# Editing a nanobody against Vibrio mimicus arylesterase

Target, arylesterase from Vibrio mimicus: SEKLLVLGDSLSAGYQMPIEKSWPSLLPDALLEHGQDVTVINGSISGDTTGNGLARLPQLLDQHTPDLVLIELGANDGLRGFPPKVITSNLSKMISLIKDSGANVVMMQIRVPPNYGKRYSDMFYDIYPKLAEHQQVQLMPFFLEHVITKPEWMMDDGLHPKPEAQPWIAEFVAQELVKHL

Starting nanobody binder, numbered sequentially along its chain: DVQLVESGGGLVQAGGSLRLSCAASGFTISDYWMYWGRQAPGKGREWVSGISAEGGRKAYASSVKGRFTISRDNAKNTLYLQMNNLKPEDTALYYCAKEDDDGDPDGDFDDLKYWGQGTQVTVSS

Structure prediction before any mutation:
Amino acid sequence: SEKLLVLGDSLSAGYQMPIEKSWPSLLPDALLEHGQDVTVINGSISGDTTGNGLARLPQLLDQHTPDLVLIELGANDGLRGFPPKVITSNLSKMISLIKDSGANVVMMQIRVPPNYGKRYSDMFYDIYPKLAEHQQVQLMPFFLEHVITKPEWMMDDGLHPKPEAQPWIAEFVAQELVKHL
Amino acid sequence: DVQLVESGGGLVQAGGSLRLSCAASGFTISDYWMYWGRQAPGKGREWVSGISAEGGRKAYASSVKGRFTISRDNAKNTLYLQMNNLKPEDTALYYCAKEDDDGDPDGDFDDLKYWGQGTQVTVSS
Repeated sequence: SEKLLVLGDSLSAGYQMPIEKSWPSLLPDALLEHGQDVTVINGSISGDTTGNGLARLPQLLDQHTPDLVLIELGANDGLRGFPPKVITSNLSKMISLIKDSGANVVMMQIRVPPNYGKRYSDMFYDIYPKLAEHQQVQLMPFFLEHVITKPEWMMDDGLHPKPEAQPWIAEFVAQELVKHL
Repeated sequence: DVQLVESGGGLVQAGGSLRLSCAASGFTISDYWMYWGRQAPGKGREWVSGISAEGGRKAYASSVKGRFTISRDNAKNTLYLQMNNLKPEDTALYYCAKEDDDGDPDGDFDDLKYWGQGTQVTVSS
């Protein structure tokens, strides 16, 4: 079976829920329903920035030798107001490392809340499609944009999906991944 | 012509403090993200701190957060880095840099177009 490494933050790490309820844990069954036999390795850590992910990535690639890596990072960088150039540089380096290991990469687009100012939010959001086009990697839409319209699926912090949203997220991610398999 | 000139480096004992300055000319520093980076011997330049355009939001690499403070004086068009509780690991050539106008989406931080010549900081144990 193919091996998928999910490299993410709290949105992928099962934040405030049992890990078996998290969407990456549900993803193998969702992919199997689309005819794809995929082992999912969840390398996500709550609170990680793109810098944290970059630092951990070489060991994860060596240890797991995945066929595909899904990057879900940047939210914490954005919440901390990190310069777009630093975020772009970290993501670019991760993409290069993944490609050099022989794996394919899919990057999930991330958005920060609009209260960080329109200019910063727009620059942040635009990092992902520009980098995906330039590096010729696949870009996946941000699942949270679909989840936040359902208040019953969001935790009280307005940032994290509840366990009840995880099956939908897993199906969303599965559908996006099969387009590129 | 964009120019960036760093000063204020030197030799200091561990636990000490230094204040770096970066005099900018040829552009208005408050219109851009401005950065401090550093380069230890045998390594590439790494990001240390940044300050955003108007509004002045500040960000720090985890290795220096809580010890370093970035600031600027718009009237003097000068960027500063206050470095406290210095450690031998902080030994490096320190540079200031300006965010690029046209932004290269896959460019590394080290590939920014405008850097100063750098000022040496050496922290003895």

All structures and changes in binding here are computed predictions, not experimental observations.

## Design 1: G103D

What happens when the binder's Gly103, in CDR3, becomes aspartate?

Prediction: The edit is helpful. Glycine has no steady target contact, whereas Asp103 forms a salt bridge with target Lys130, the likely source of the gain. This becomes the working design.

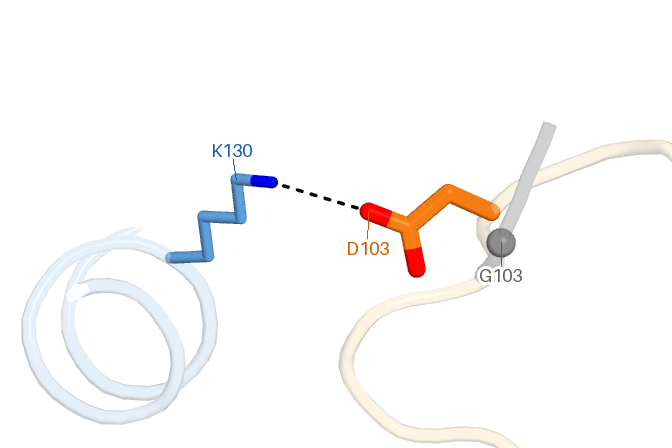
G103D beside target Lys130, with the old residue gray, the new orange and the target's residues blue. Only one of the repeated predictions is pictured each time, with dashes for its possible hydrogen bonds; only those that persist from model to model count as bonds in the text.

## Design 2: W33I

How does isoleucine fare in place of Trp33 in CDR1?

Prediction: It scores below the working design. Tryptophan rests against target Pro83 and Pro84; isoleucine meets target Tyr120 instead, and the pose shifts. A broad ring probably covers the prolines better than a small branched chain.

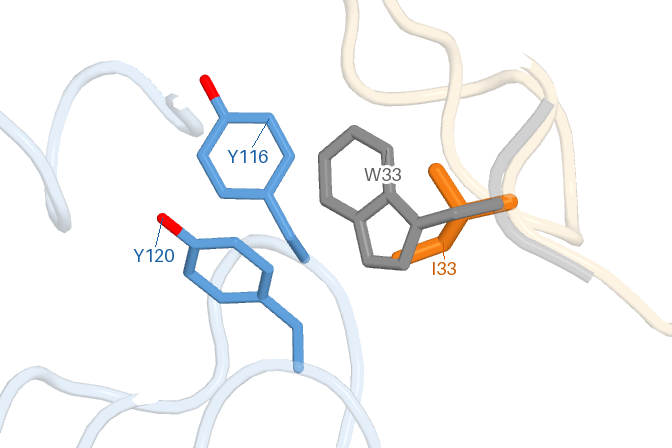
W33I with target Tyr116 and Tyr120, the old binder overlaid on the new pose.

## Design 3: A59L and D108G

What if CDR2's Ala59 grows to leucine while CDR3's Asp108 shrinks to glycine?

Prediction: The pair is slightly harmful. Leucine keeps alanine's contact with target Phe82, but glycine gives up a hydrogen bond to target Ser89 and a salt bridge to target Lys93. The pose shifts, and either edit could be responsible.

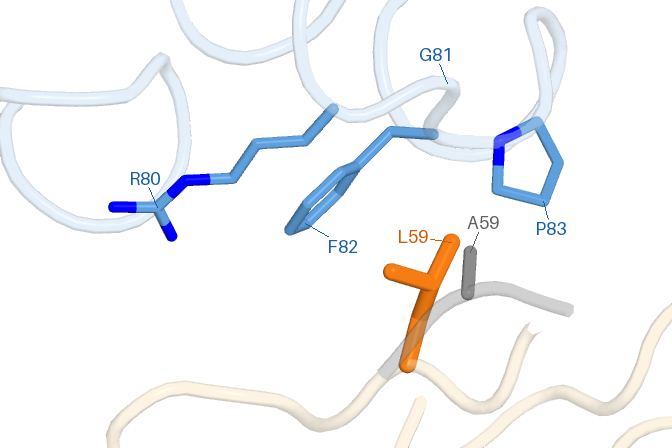
A59L with target Arg80, Gly81, Phe82 and Pro83.

## Design 4: E99D and P105L

What comes of shortening Glu99 to aspartate and replacing Pro105 with leucine, both in CDR3?

Prediction: Together they are harmless, but not adopted. Either acid only grazes target Lys85. Leucine retains proline's contacts with target Lys130 and His134 and adds target Thr88 and Leu131, without a net benefit.

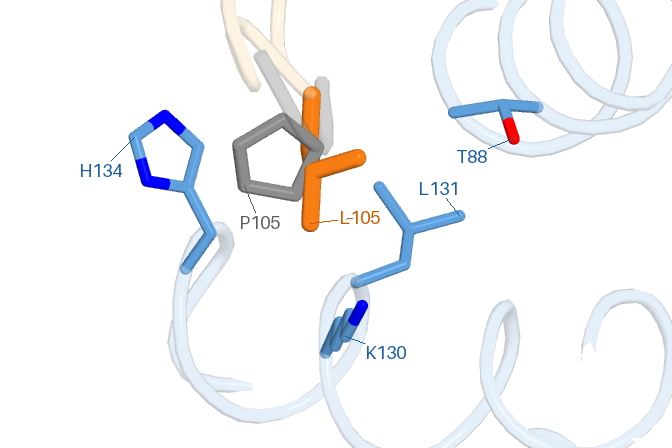
P105L with target Thr88, Lys130, Leu131 and His134.

## Design 5: P105T and D106S

How does CDR3 respond to small hydroxyl side chains at 105 and 106?

Prediction: This scores about level with the working design, which stays. Threonine trades proline's packing for a backbone hydrogen bond to target Thr88. Serine keeps aspartate's hydrogen bond to target His134 but loses contact with target Ser92 and Gln135.

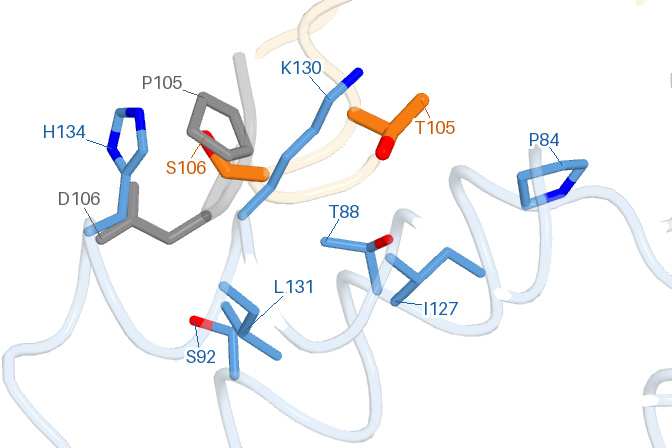
P105T and D106S amid target residues including Thr88, Ser92, Lys130 and His134.

## Design 6: F109W

What does enlarging CDR3's Phe109 to tryptophan do?

Prediction: The edit is harmful. The backbone hydrogen bond to target Ser89 survives, but packing against target Val86 disappears, as does binder Asp103's salt bridge. The larger ring seems to sit poorly in this version of the loop.

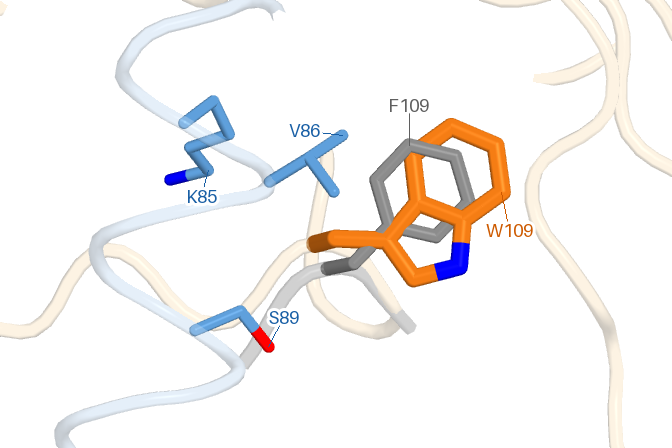
F109W with target Lys85, Val86 and Ser89.

## Design 7: D103K and P105L

Suppose CDR3 takes lysine at 103 and leucine at 105: what follows?

Prediction: The result scores below the working design. Lysine forfeits the salt bridge to target Lys130 and lies near the similarly positive target Arg119. Leucine meets target Pro84, Lys85 and Thr88 instead of proline's partners. Since design 4 tolerates P105L, the charge reversal is the likelier cause.

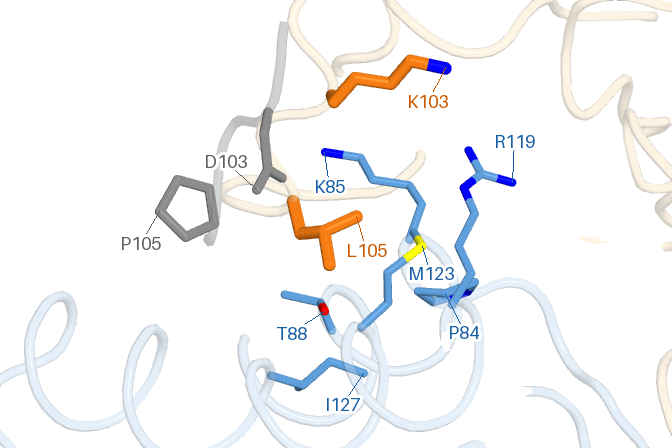
D103K and P105L near target Pro84, Lys85, Thr88 and Arg119, the old binder overlaid on the new pose.

## Design 8: F109Q

How does polar glutamine compare with Phe109 in CDR3?

Prediction: It scores far below the working design. Phenylalanine lies against target Val86, while the glutamine variant cannot be placed reliably on the target. Losing a hydrophobic anchor is a plausible reason.

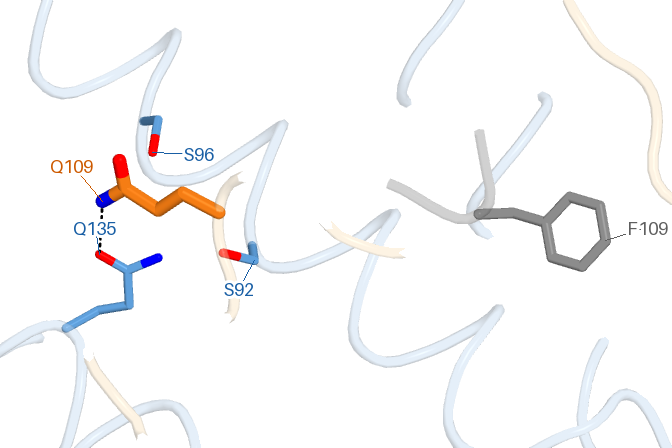
F109Q with target Ser92, Ser96 and Gln135, the old binder overlaid on the new pose.

## Design 9: R57L

What if CDR2 exchanges charged Arg57 for leucine?

Prediction: The exchange is harmless. Arginine touches target Tyr116, and leucine also reaches target Gly81 and Tyr120. The charge appears dispensable, but the wider contact earns nothing, so arginine stays.

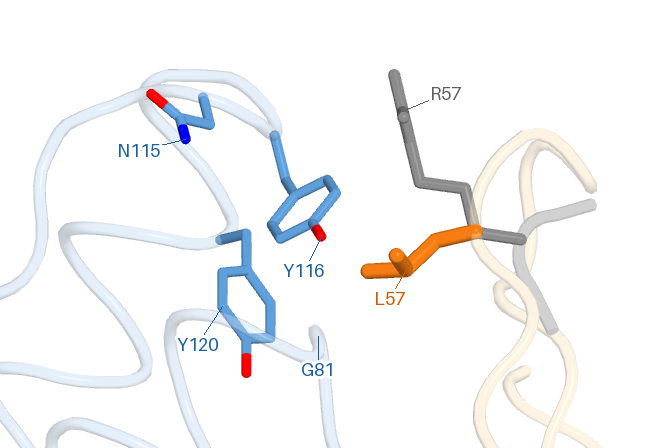
R57L with target Gly81, Asn115, Tyr116 and Tyr120.

## Design 10: D106S

What does serine at CDR3 position 106 do by itself?

Prediction: It scores roughly even with the working design and is not kept. Aspartate's hydrogen bonds to target Ser92 and His134 give way to glancing contacts. Such bonds may be worth little when water can replace them.

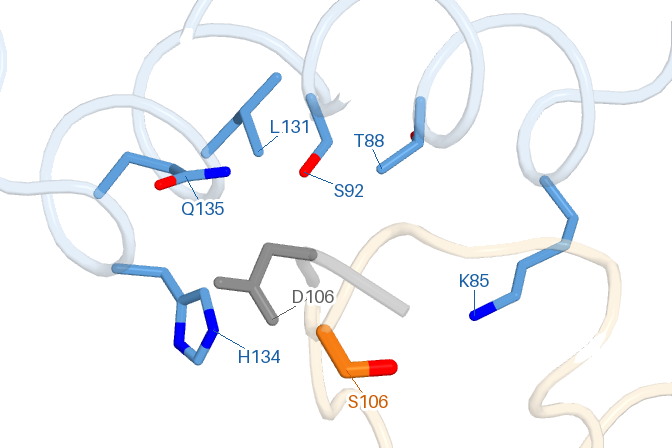
D106S amid target residues including Lys85, Ser92, His134 and Gln135.

## Design 11: W33M and F109Y

How do methionine at CDR1 position 33 and tyrosine at CDR3 position 109 fare together?

Prediction: They are very harmful. The binder adopts a different pose, with Met33 leaving the target prolines for target Gly81, Tyr116 and Tyr120. Binder Tyr109 abandons target Val86 for target Thr88, Ser92, Leu131 and His134. Neither edit can be blamed alone.

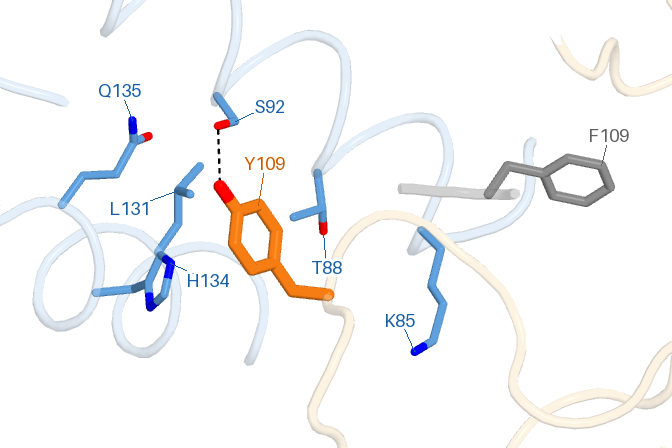
F109Y near target Thr88, Ser92, Leu131 and His134, the old binder overlaid on the new pose.

## Design 12: G107T

What is the effect of giving CDR3's Gly107 a threonine side chain?

Prediction: The design scores far below the working design. Threonine keeps the backbone hydrogen bond to target Lys85 and also bonds to it through its side chain. Elsewhere, binder Trp33 loses target Pro84, and binder Pro105 loses target His134. The contacts hardly explain so large a drop; perhaps the loop needs glycine's backbone freedom.

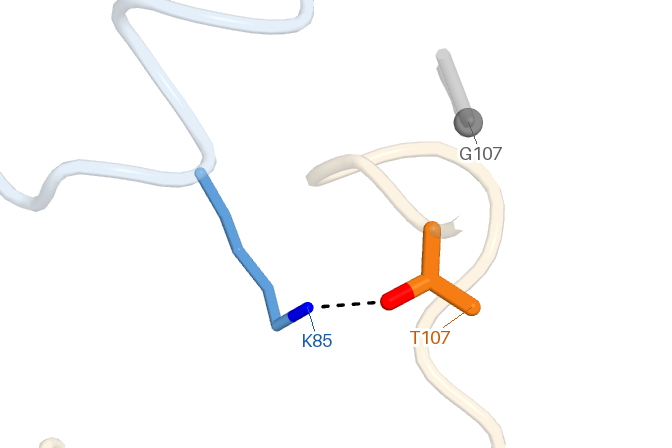
G107T with target Lys85.

## Design 13: D108Y and F109W

What happens with tyrosine at 108 and tryptophan at 109, side by side in CDR3?

Prediction: The pair scores above the working design, and both edits carry forward. Tyrosine replaces aspartate's polar bonds with packing against target Ser92 and Lys93, while binder Asp110 takes over the salt bridge to that lysine. Tryptophan lies against target Lys85 and Val86, keeping the backbone bond to target Ser89.

F109W alone is harmful, so tyrosine may help seat the larger ring. Whether D108Y would help alone is unknown.

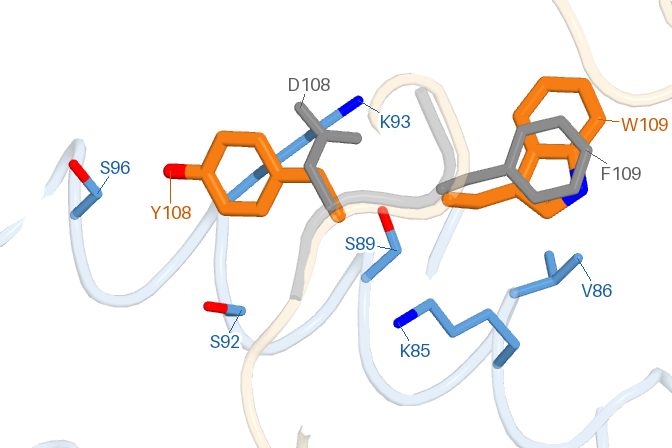
D108Y and F109W near target Lys85, Val86, Ser89, Ser92 and Lys93.

## Design 14: E99D and P105T

How does this CDR3 respond to aspartate at 99 and threonine at 105?

Prediction: The edits are harmless, leaving the working design unchanged. Position 99 adds a salt bridge to its contact with target Lys85. Threonine swaps proline's packing for hydrogen bonds to target Thr88 and Lys130 and contact with target Met123. Binder Asp106 loses contacts, possibly offsetting these gains.

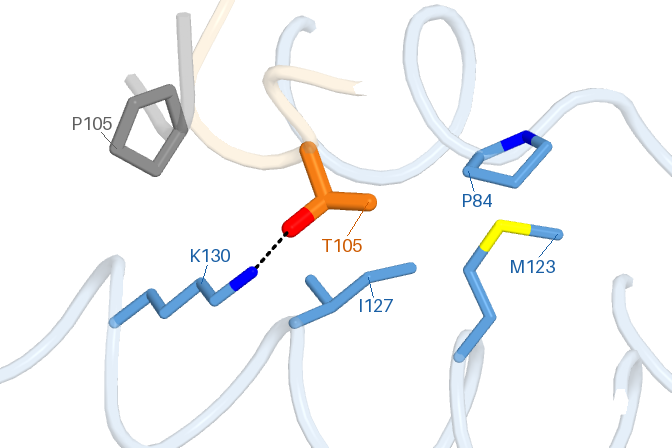
P105T with target Pro84, Met123, Ile127 and Lys130, the old binder overlaid on the new pose.

## Design 15: D110E

What does lengthening CDR3's Asp110 to glutamate do?

Prediction: It is slightly helpful and joins the working design. Both acids pair with target Lys93, so the contacts do not explain the difference. Extra reach may ease the salt bridge's geometry.

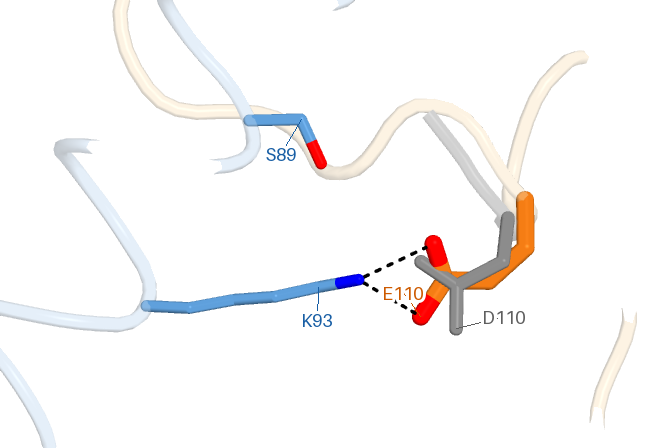
D110E with target Ser89 and Lys93.

## Design 16: Y108L

How does leucine compare with Tyr108 in CDR3?

Prediction: Leucine is harmful, so tyrosine stays. Leucine still touches target Lys93 but meets target Ser89 instead of Ser92, and binder Asp106 stops packing against target His134. A flat ring may cover this stretch of helix better.

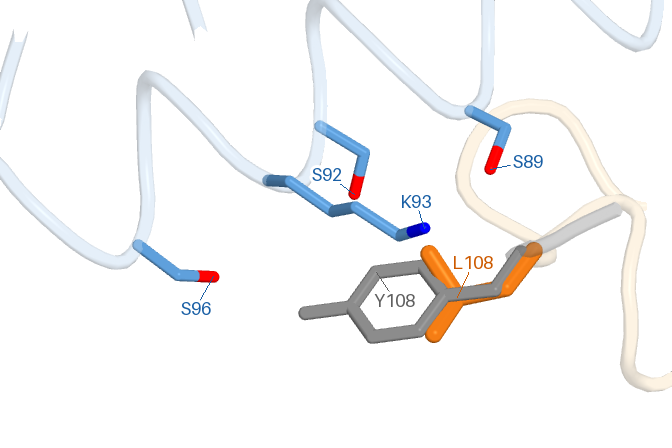
Y108L with target Ser89, Ser92, Lys93 and Ser96.

## What this target wants from a binder

Design 15 is the best overall, carrying G103D, D108Y, F109W and D110E. It scores far above the start, with a confidently modelled interface.

Final sequence: DVQLVESGGGLVQAGGSLRLSCAASGFTISDYWMYWGRQAPGKGREWVSGISAEGGRKAYASSVKGRFTISRDNAKNTLYLQMNNLKPEDTALYYCAKEDDDDDPDGYWEDLKYWGQGTQVTVSS

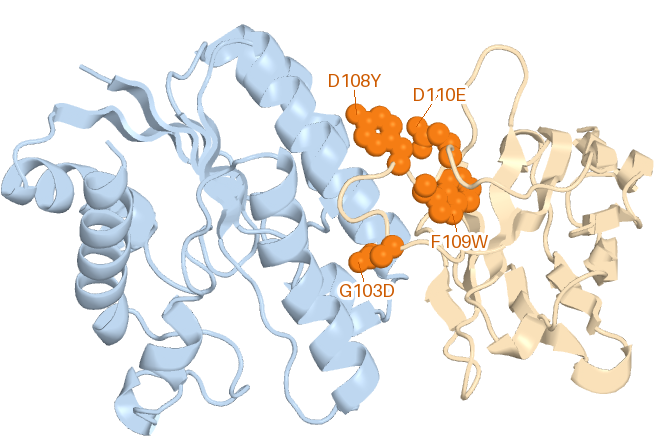
The final complex, target pale blue and binder pale orange, with side chains changed from the start as orange spheres.

The predictions favor aromatic packing on the target's Phe82 to Val86 stretch, supplied by binder Trp33, Tyr35, Trp47 and Trp109. Tryptophan at 109 is favored with Tyr108 beside it, whereas phenylalanine does better next to Asp108. They also favor acids facing the target's helical lysines: binder Asp103 for Lys130, and Glu110, narrowly over aspartate, for Lys93.

Binder positions 57, 99, 105 and 106 tolerate the substitutions tried, but added contacts there bring no predicted gain. The predictions argue for keeping Gly107, and against losing the rings at 33, 108 or 109 or, less certainly, placing a positive charge at 103.